# Side-chain recognition between a minibinder and a nitroreductase

The target was a nitroreductase family protein from Neisseriaceae.

Target sequence: MSGAAWGAAEKMDCSHFVVLLSRRQAALQEDYRRRMWADIHGFGPEAVQIREGVFADFARNDFALGESPRAFDDWAAKQAYIALANMMTAAALIGIDSTPVEGFNAAEANRLLAEKGLIDPELCQVAVMAAFGYRAAEPRPKTRLPAEEVIRWIE

Starting minibinder: GSLQLIEVDPLARFGGGNTSVIFVDADGTYYVFVFDSYNVLRKRATFTDPDDVEEFVEENSDEYYEIRIS

Predicted structure:
């Protein structure tokens, strides 16, 4: 396990540690989008054009992802969290414990991976980490705010 | 333990393809879960032969993630 940013992974009894990476804005330009939609997903030219238009409008107008480089990068990182949720749900279906891991310094994690040649920090960044494994002990009971403080029905 | 780096496609919600999540336990059993582009779990299957996993994933998904557990 690498440096001090990885301390959370040392807490799991039996762990497979996963670092989820997300592309930064510079790595999500038209060339990547065309590769993914046309070449990998196999959409025809008309479908690709529609997707480009939908994405451009979404990014510019609906979520204002161009307001800063950070805004776009954070949106991409949120997509990695969705993937993580699917991974954790699937793990639960077969009795595998999992936990998201945010106990790291993001700049240090990106620097360490870049120093090892594992990422280009101008194009890619750590979004979140996770540990998967079988627990050795029962977890503490969950506690949370009352439902009426966090759920609001709009009629 | 092991360390794995996984790059997630942030365009999956716009691309519409299926995603497989694969776990491999210490006994070499593969557990495969296929999610569609709406995050609905469409299929699940278990294999012991990695060639069967490859065939299943290729037939059912456009991207996949494999996580080893021990």
């Amino acid at each position: 396990m690498s440096g001090a940013a990885w301390g959370a992974a040392e807490k799991m009894d039996c762990s497979h540690f996963v670092v989820l990476l997300s592309r930064r804005q510079a790595a999500l330009q038209e060339d990547y989008r065309r590769r993914m939609w046309a070449d990998i997903h196999g959409f025809g030219p008309e479908a690709v054009q529609i997707r480009e238009g939908v994405f451009a409008d979404f990014a510019r107008n609906d979520f204002a992802l161009g307001e800063s480089p950070r805004a776009f990068d954070d949106w991409a990182a949120k997509q990695a969290y969705i993937a993580l949720a699917n991974m954790m749900t699937a793990a639960a279906l077969i009795g595998i414990d999992s936990t998201p891991v945010e106990g790291f310094n993001a700049a240090e994690a990106n620097r360490l991976l870049a120093e090892k040649g594992l990422i280009d920090p101008e194009l890619c960044q750590v979004a979140v980490m996770a540990a998967f494994g079988y627990r050795a002990a029962e977890p503490r009971p969950k506690t949370r705010l009352p439902a009426e403080e966090v759920i609001r029905w709009i009629e | 333990g092991s360390l794995q780096l996984i790059e997630v496609d942030p365009l999956a919600r716009f691309g519409g393809g299926n995603t497989s999540v694969i776990f491999v336990d210490a006994d070499g059993t593969y557990y495969v879960f296929v999610f569609d582009s709406y995050n609905v779990l469409r299929k699940r299957a278990t294999f012991t032969d990695p060639d069967d996993v490859e065939e299943f994933v290729e037939e059912n998904s456009d991207e996949y993630y494999e996580i080893r557990i021990s």

All structures and binding effects described here were computed, not measured, and may be mistaken.

## Round 1: R44Q

The substitution R44Q, in the binder's fourth strand, left the ranking essentially unchanged. The arginine had only grazed target L93 and I94, and glutamine made no lasting contact, suggesting a peripheral position. The starting design remained the current lead.

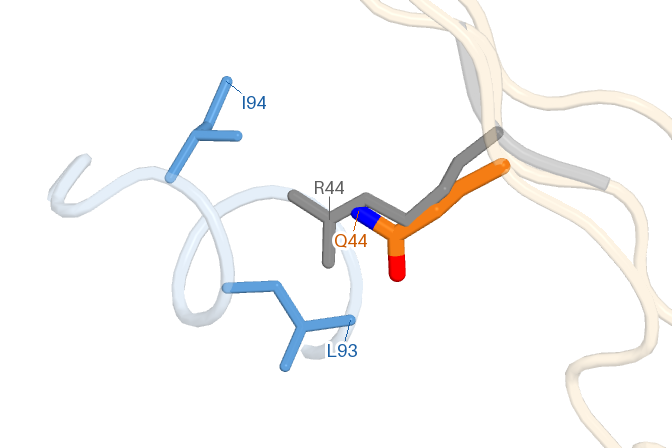
R44Q beside target L93 and I94, with the old side chain gray, the new one orange and target residues blue. Dashes in these pictures mark polar contacts in a single prediction; some don't hold up in repeat predictions, and the text doesn't count them.

## Round 2: R13F

R13F, in the binder loop following the first strand, was predicted to be tolerated, without advantage. Arginine had rested against target I82, whereas phenylalanine merely brushed target Q79. Added hydrophobicity alone seemed to offer little here, and the substitution was not kept.

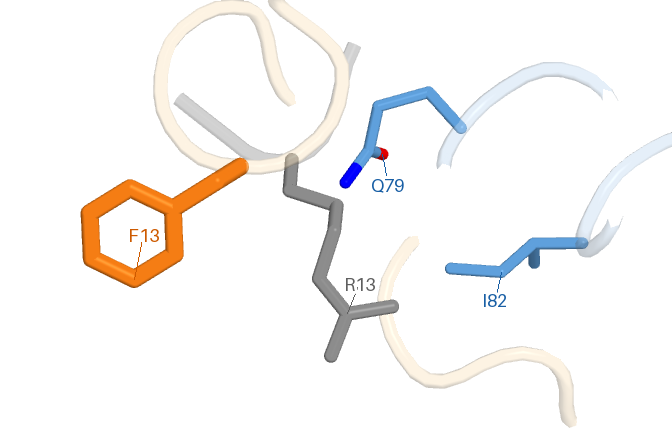
R13F with target Q79 and I82.

## Round 3: F14I, Y31W and F33Q

Together, F14I, Y31W and F33Q ranked level with the current lead and were not adopted. Binder loop residue F14 had lain among target W37, V54, F55, F58 and W75, a largely aromatic cluster; the smaller isoleucine reached only W75.

In the binder's third strand, W31 met target I94 as tyrosine had. Q33 lost I94 but stayed against target A90 and L93, hydrogen bonding to the A90 backbone. The contacts did not explain why so much lost packing was tolerated.

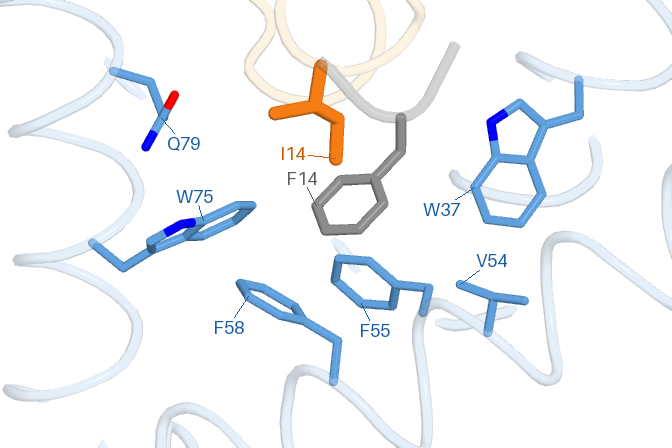
F14I with target W37, V54, F55, F58, W75 and Q79.

## Round 4: L11I and F14Y

The loop substitutions L11I and F14Y were neither favored nor disfavored by the calculation. Isoleucine kept leucine's contacts with target Y32, R33 and F55 and added M36 and W37. Tyrosine lost target W37 and V54, along with a backbone hydrogen bond to target R51. Gains and losses may have cancelled, and the current lead stood.

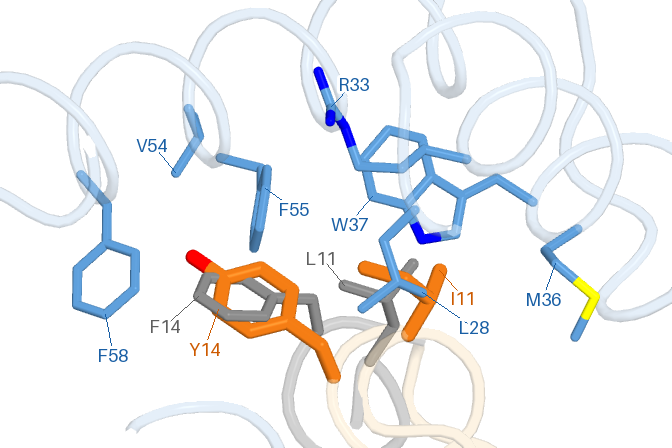
L11I and F14Y with target L28, R33, M36, W37, V54, F55 and F58.

## Round 5: F14W

F14W ranked higher and became the current lead. Tryptophan touched the same target cluster as phenylalanine, although its backbone no longer bonded to target R51, and binder L11 gained target M36. The broader indole ring plausibly covered this aromatic surface more fully.

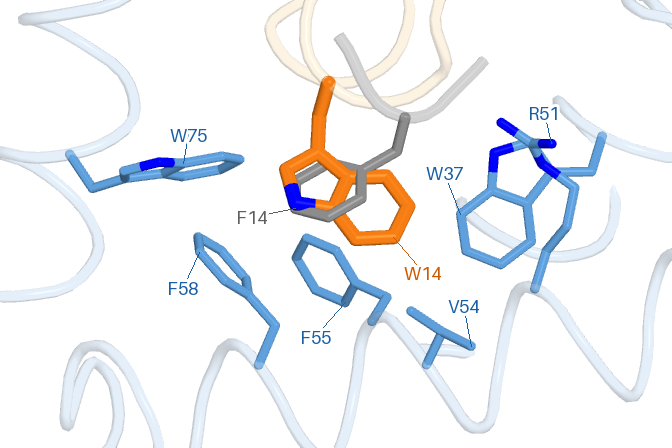
F14W with target W37, R51, V54, F55, F58 and W75.

## Round 6: R13Y and V53A

R13Y with V53A was predicted to be advantageous, and both were carried forward. In the preceding lead, arginine had lain against target Q79 and I82; tyrosine settled on the nonpolar pair I82 and A83. Position 53, in the binder's helix, made no persistent target contact before or after. Tyrosine was thus the likelier contributor, though neither substitution was tested alone.

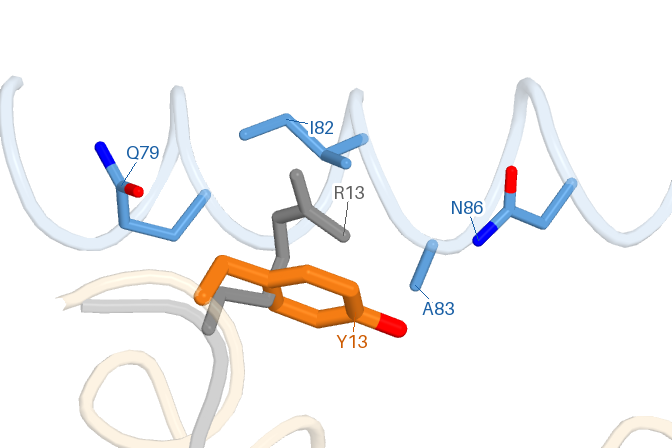
R13Y with target Q79, I82, A83 and N86.

## Round 7: L3Y, Q4L and F23I

The combination of L3Y, Q4L and F23I ranked far lower and was discarded. In the binder's second strand, F23 had spanned a hydrophobic patch of target A90, A91, I94, I96 and F132; isoleucine fell short of I96 and F132.

In the binder's first strand, Y3 still touched target F17 and L4 kept its backbone pairing, but neighboring S2 lost its hydrogen bonds to target S15, H16 and F17. Both reduced packing and a frayed strand end could have contributed.

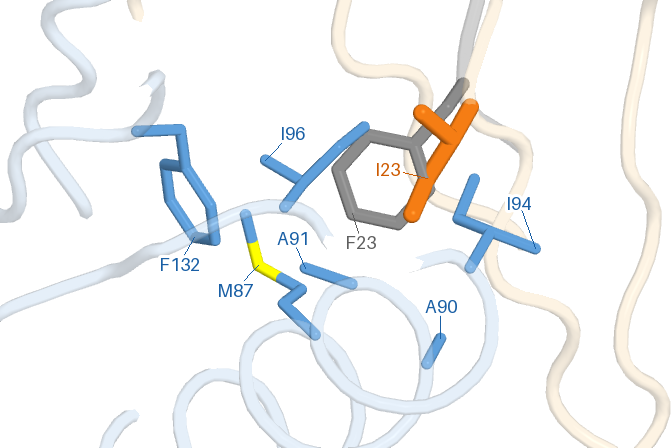
F23I with target M87, A90, A91, I94, I96 and F132.

## Round 8: F23L, Y31L and R68K

The calculation on F23L, Y31L and R68K disfavored the set, leaving the current lead in place. Like isoleucine, binder L23 missed target I96 and F132. Binder L31 retained target I94 while F33 lost it, and binder K68 leaned on target H16. The recurring loss suggested that position 23 needed the reach of a ring, although accompanying substitutions clouded both comparisons.

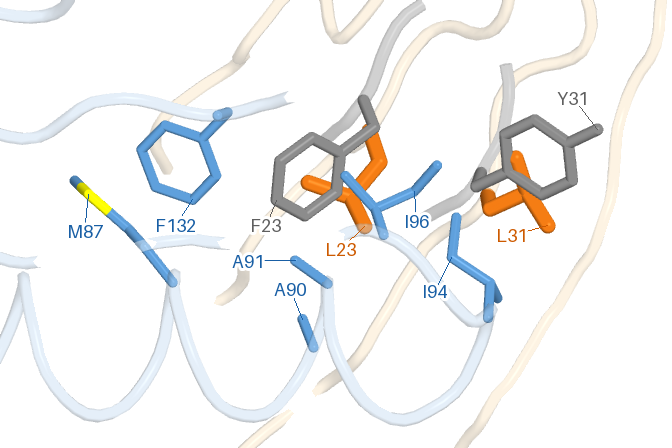
F23L and Y31L with target M87, A90, A91, I94, I96 and F132.

## Round 9: S20V and A26L

S20V and A26L, in the binder's second strand and the following loop, ranked lower and were set aside. Neither position held a stable contact with the target in either design, so the interface offered no clear explanation.

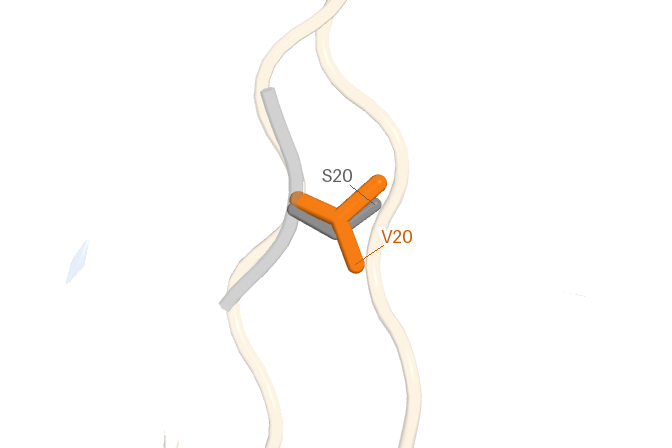
S20V, with no target residue near enough to be drawn.

## Round 10: I6S, P10K and E63G

I6S, P10K and E63G were jointly predicted to be severely damaging and were not retained. Serine preserved the first strand's backbone pairing but gave up isoleucine's hydrophobic contacts with target V18, L20 and M87. Lysine hydrogen bonded to target Q79 but lost target L28, while adjacent binder L11 lost target W37 and F55, perhaps because proline had braced the loop. Glycine removed only glancing contacts from the fifth strand. The individual costs could not be separated.

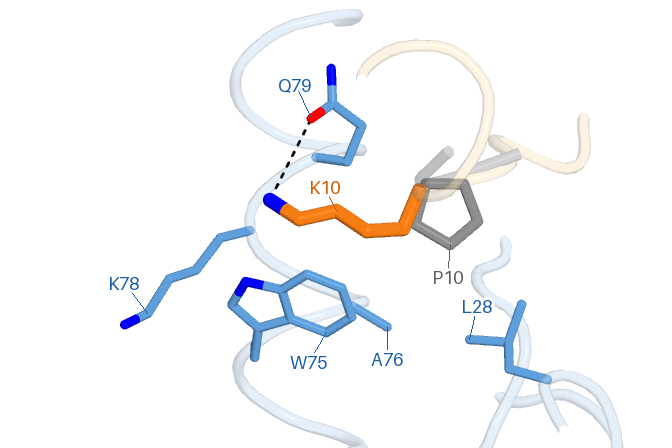
P10K with target L28, W75, A76, K78 and Q79.

## Round 11: V8Y

V8Y, just beyond the binder's first strand, was strongly disfavored by the calculation, so valine stayed. Tyrosine kept valine's backbone bond to target L21 and its contacts with target A80 and A83, and even added Q79. However, binder Y13 lost target A83, and binder L5 lost target L113. A bulky ring at this apparently snug site probably displaced other parts of the binder.

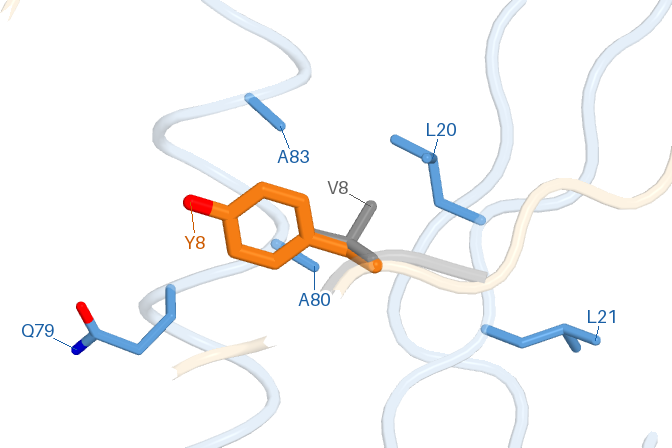
V8Y with target L20, L21, Q79, A80 and A83.

## Round 12: Q4D and W14F

Q4D with W14F ranked lower, and neither was kept. Aspartate maintained the backbone bonds to target F17 and V19, whereas phenylalanine lost target W37 and W75. This agreed with the earlier preference for tryptophan, though aspartate, a poor strand former, may have added to the cost.

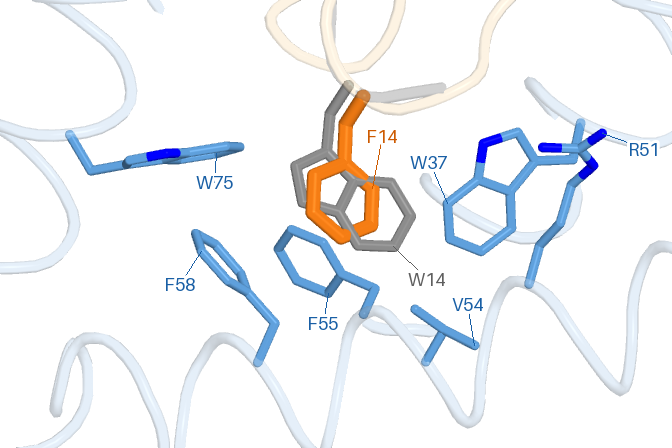
W14F with target W37, R51, V54, F55, F58 and W75.

## Round 13: V24I, A26L and Y31H

V24I, A26L and Y31H were favored by the calculation, and all entered the current lead. Binder L26 reached target Y134, which alanine had not. Binder H31 preserved the contact with target I94, and I24, like valine before it, stayed off the interface. Nearby, binder F23 gained target M87.

Alongside S20V, A26L had made no such contact and the design had ranked lower, so any benefit from leucine apparently depended on its surroundings.

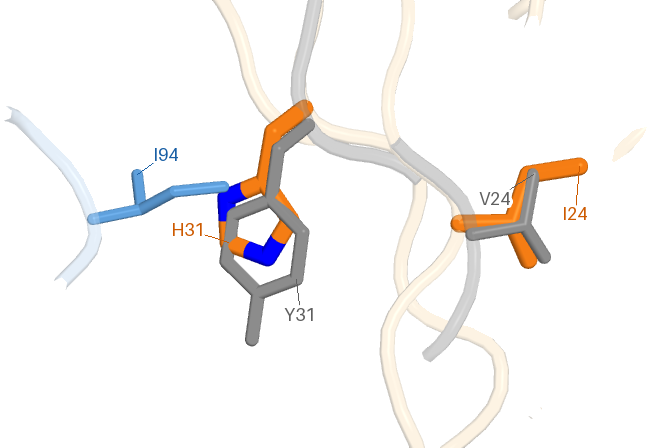
Y31H and V24I with target I94.

## Round 14: L11R and F35R

L11R and F35R ranked far below the current lead and were dropped. Leucine had nestled among target Y32, R33, M36, W37 and F55, of which arginine retained only W37. In the binder's third strand, R35 only skimmed target N86, where phenylalanine had packed, and binder N39 lost its hydrogen bond to that residue. A charge probably suited the largely nonpolar site around position 11 poorly, although either substitution could have mattered.

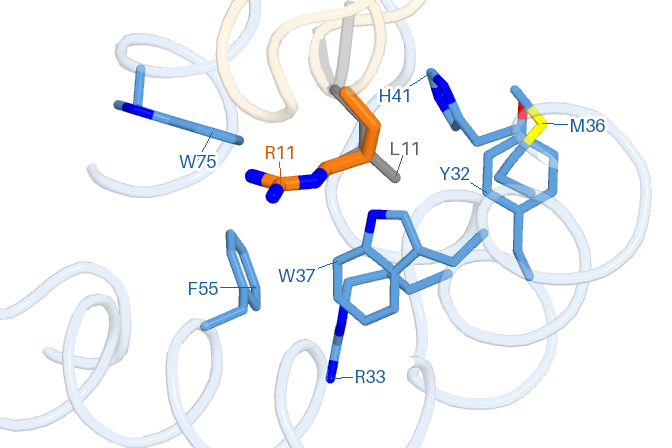
L11R with target Y32, R33, M36, W37, H41, F55 and W75.

## Round 15: I6V, L11Y and L41Q

I6V, L11Y and L41Q were predicted to be highly damaging together, and the current lead was unchanged. The shorter valine lost target M87, while glutamine, like leucine, lightly touched target L93. Tyrosine lost target M36 but gained target L28 and W75, with hydrogen bonds to R33 and the L28 backbone. Crowding at position 11 or a gap at position 6 was conceivable, but the contacts did not account for so large a fall.

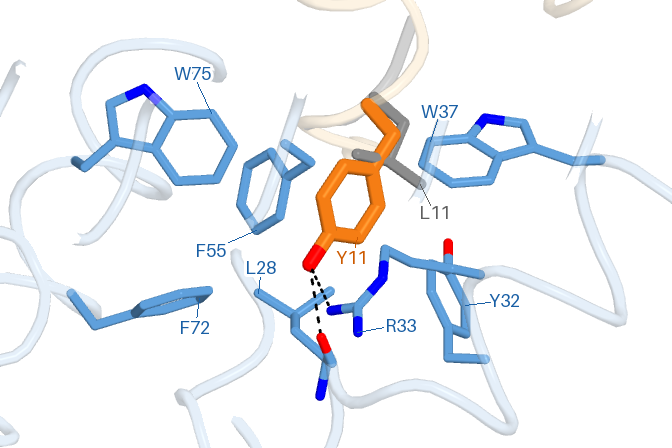
L11Y with target L28, Y32, R33, W37, F55, F72 and W75.

## Round 16: S2D, Y13R and W14G

S2D, Y13R and W14G were heavily disfavored and were not carried forward. Glycine left the target's aromatic cluster without its partner ring, making only a backbone hydrogen bond to target R51. Arginine exchanged packing against target Q79, I82 and A83 for a hydrogen bond to Q79, and aspartate lost bonds to target S15 and H16. Removal of the indole was a plausible major cost, but was not isolated.

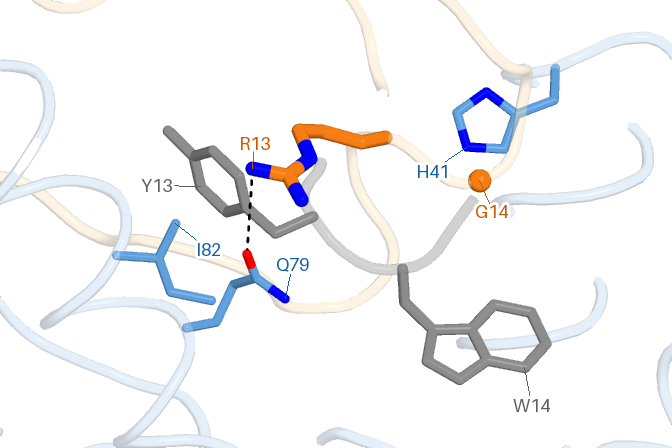
W14G and Y13R with target H41, Q79 and I82, the old binder superimposed on the new pose.

## The resulting design

The best design came from round 13. It carried R13Y, F14W, V24I, A26L, Y31H and V53A, ranked far higher than the starting minibinder, and had a confidently predicted interface.

Final sequence: GSLQLIEVDPLAYWGGGNTSVIFIDLDGTYHVFVFDSYNVLRKRATFTDPDDAEEFVEENSDEYYEIRIS

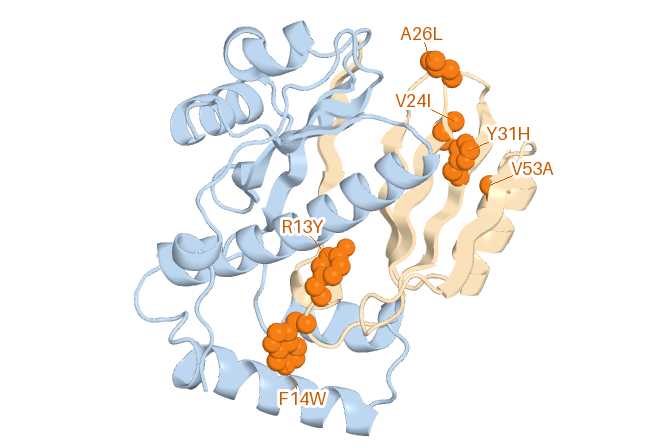
The final complex, with the target pale blue, the binder pale orange and side chains that differ from the start as orange spheres.

## What the target asked of a binder

The predictions favored a binder strand, running roughly from S2 to V8, paired through its backbone with target residues 15 to 21. Isoleucine at binder position 6 covered target V18, L20 and M87, and a compact valine at position 8 fitted against target A80 and A83.

In the following binder loop, the clearest preference was for tryptophan at position 14, against target W37, V54, F55, F58 and W75. Evidence from combined substitutions also supported proline at 10, leucine at 11 and tyrosine at 13. On the binder's sheet, phenylalanine at 23 was preferred, reaching target I96 and F132, while position 31 accepted several different rings against target I94.

The calculations argued against bulk at binder position 8 and, less directly, against shortening positions 6 or 23, placing arginine or tyrosine at 11, or removing the side chain at 14. Overall, they favored intact strand pairing and largely nonpolar side chains sized to each site.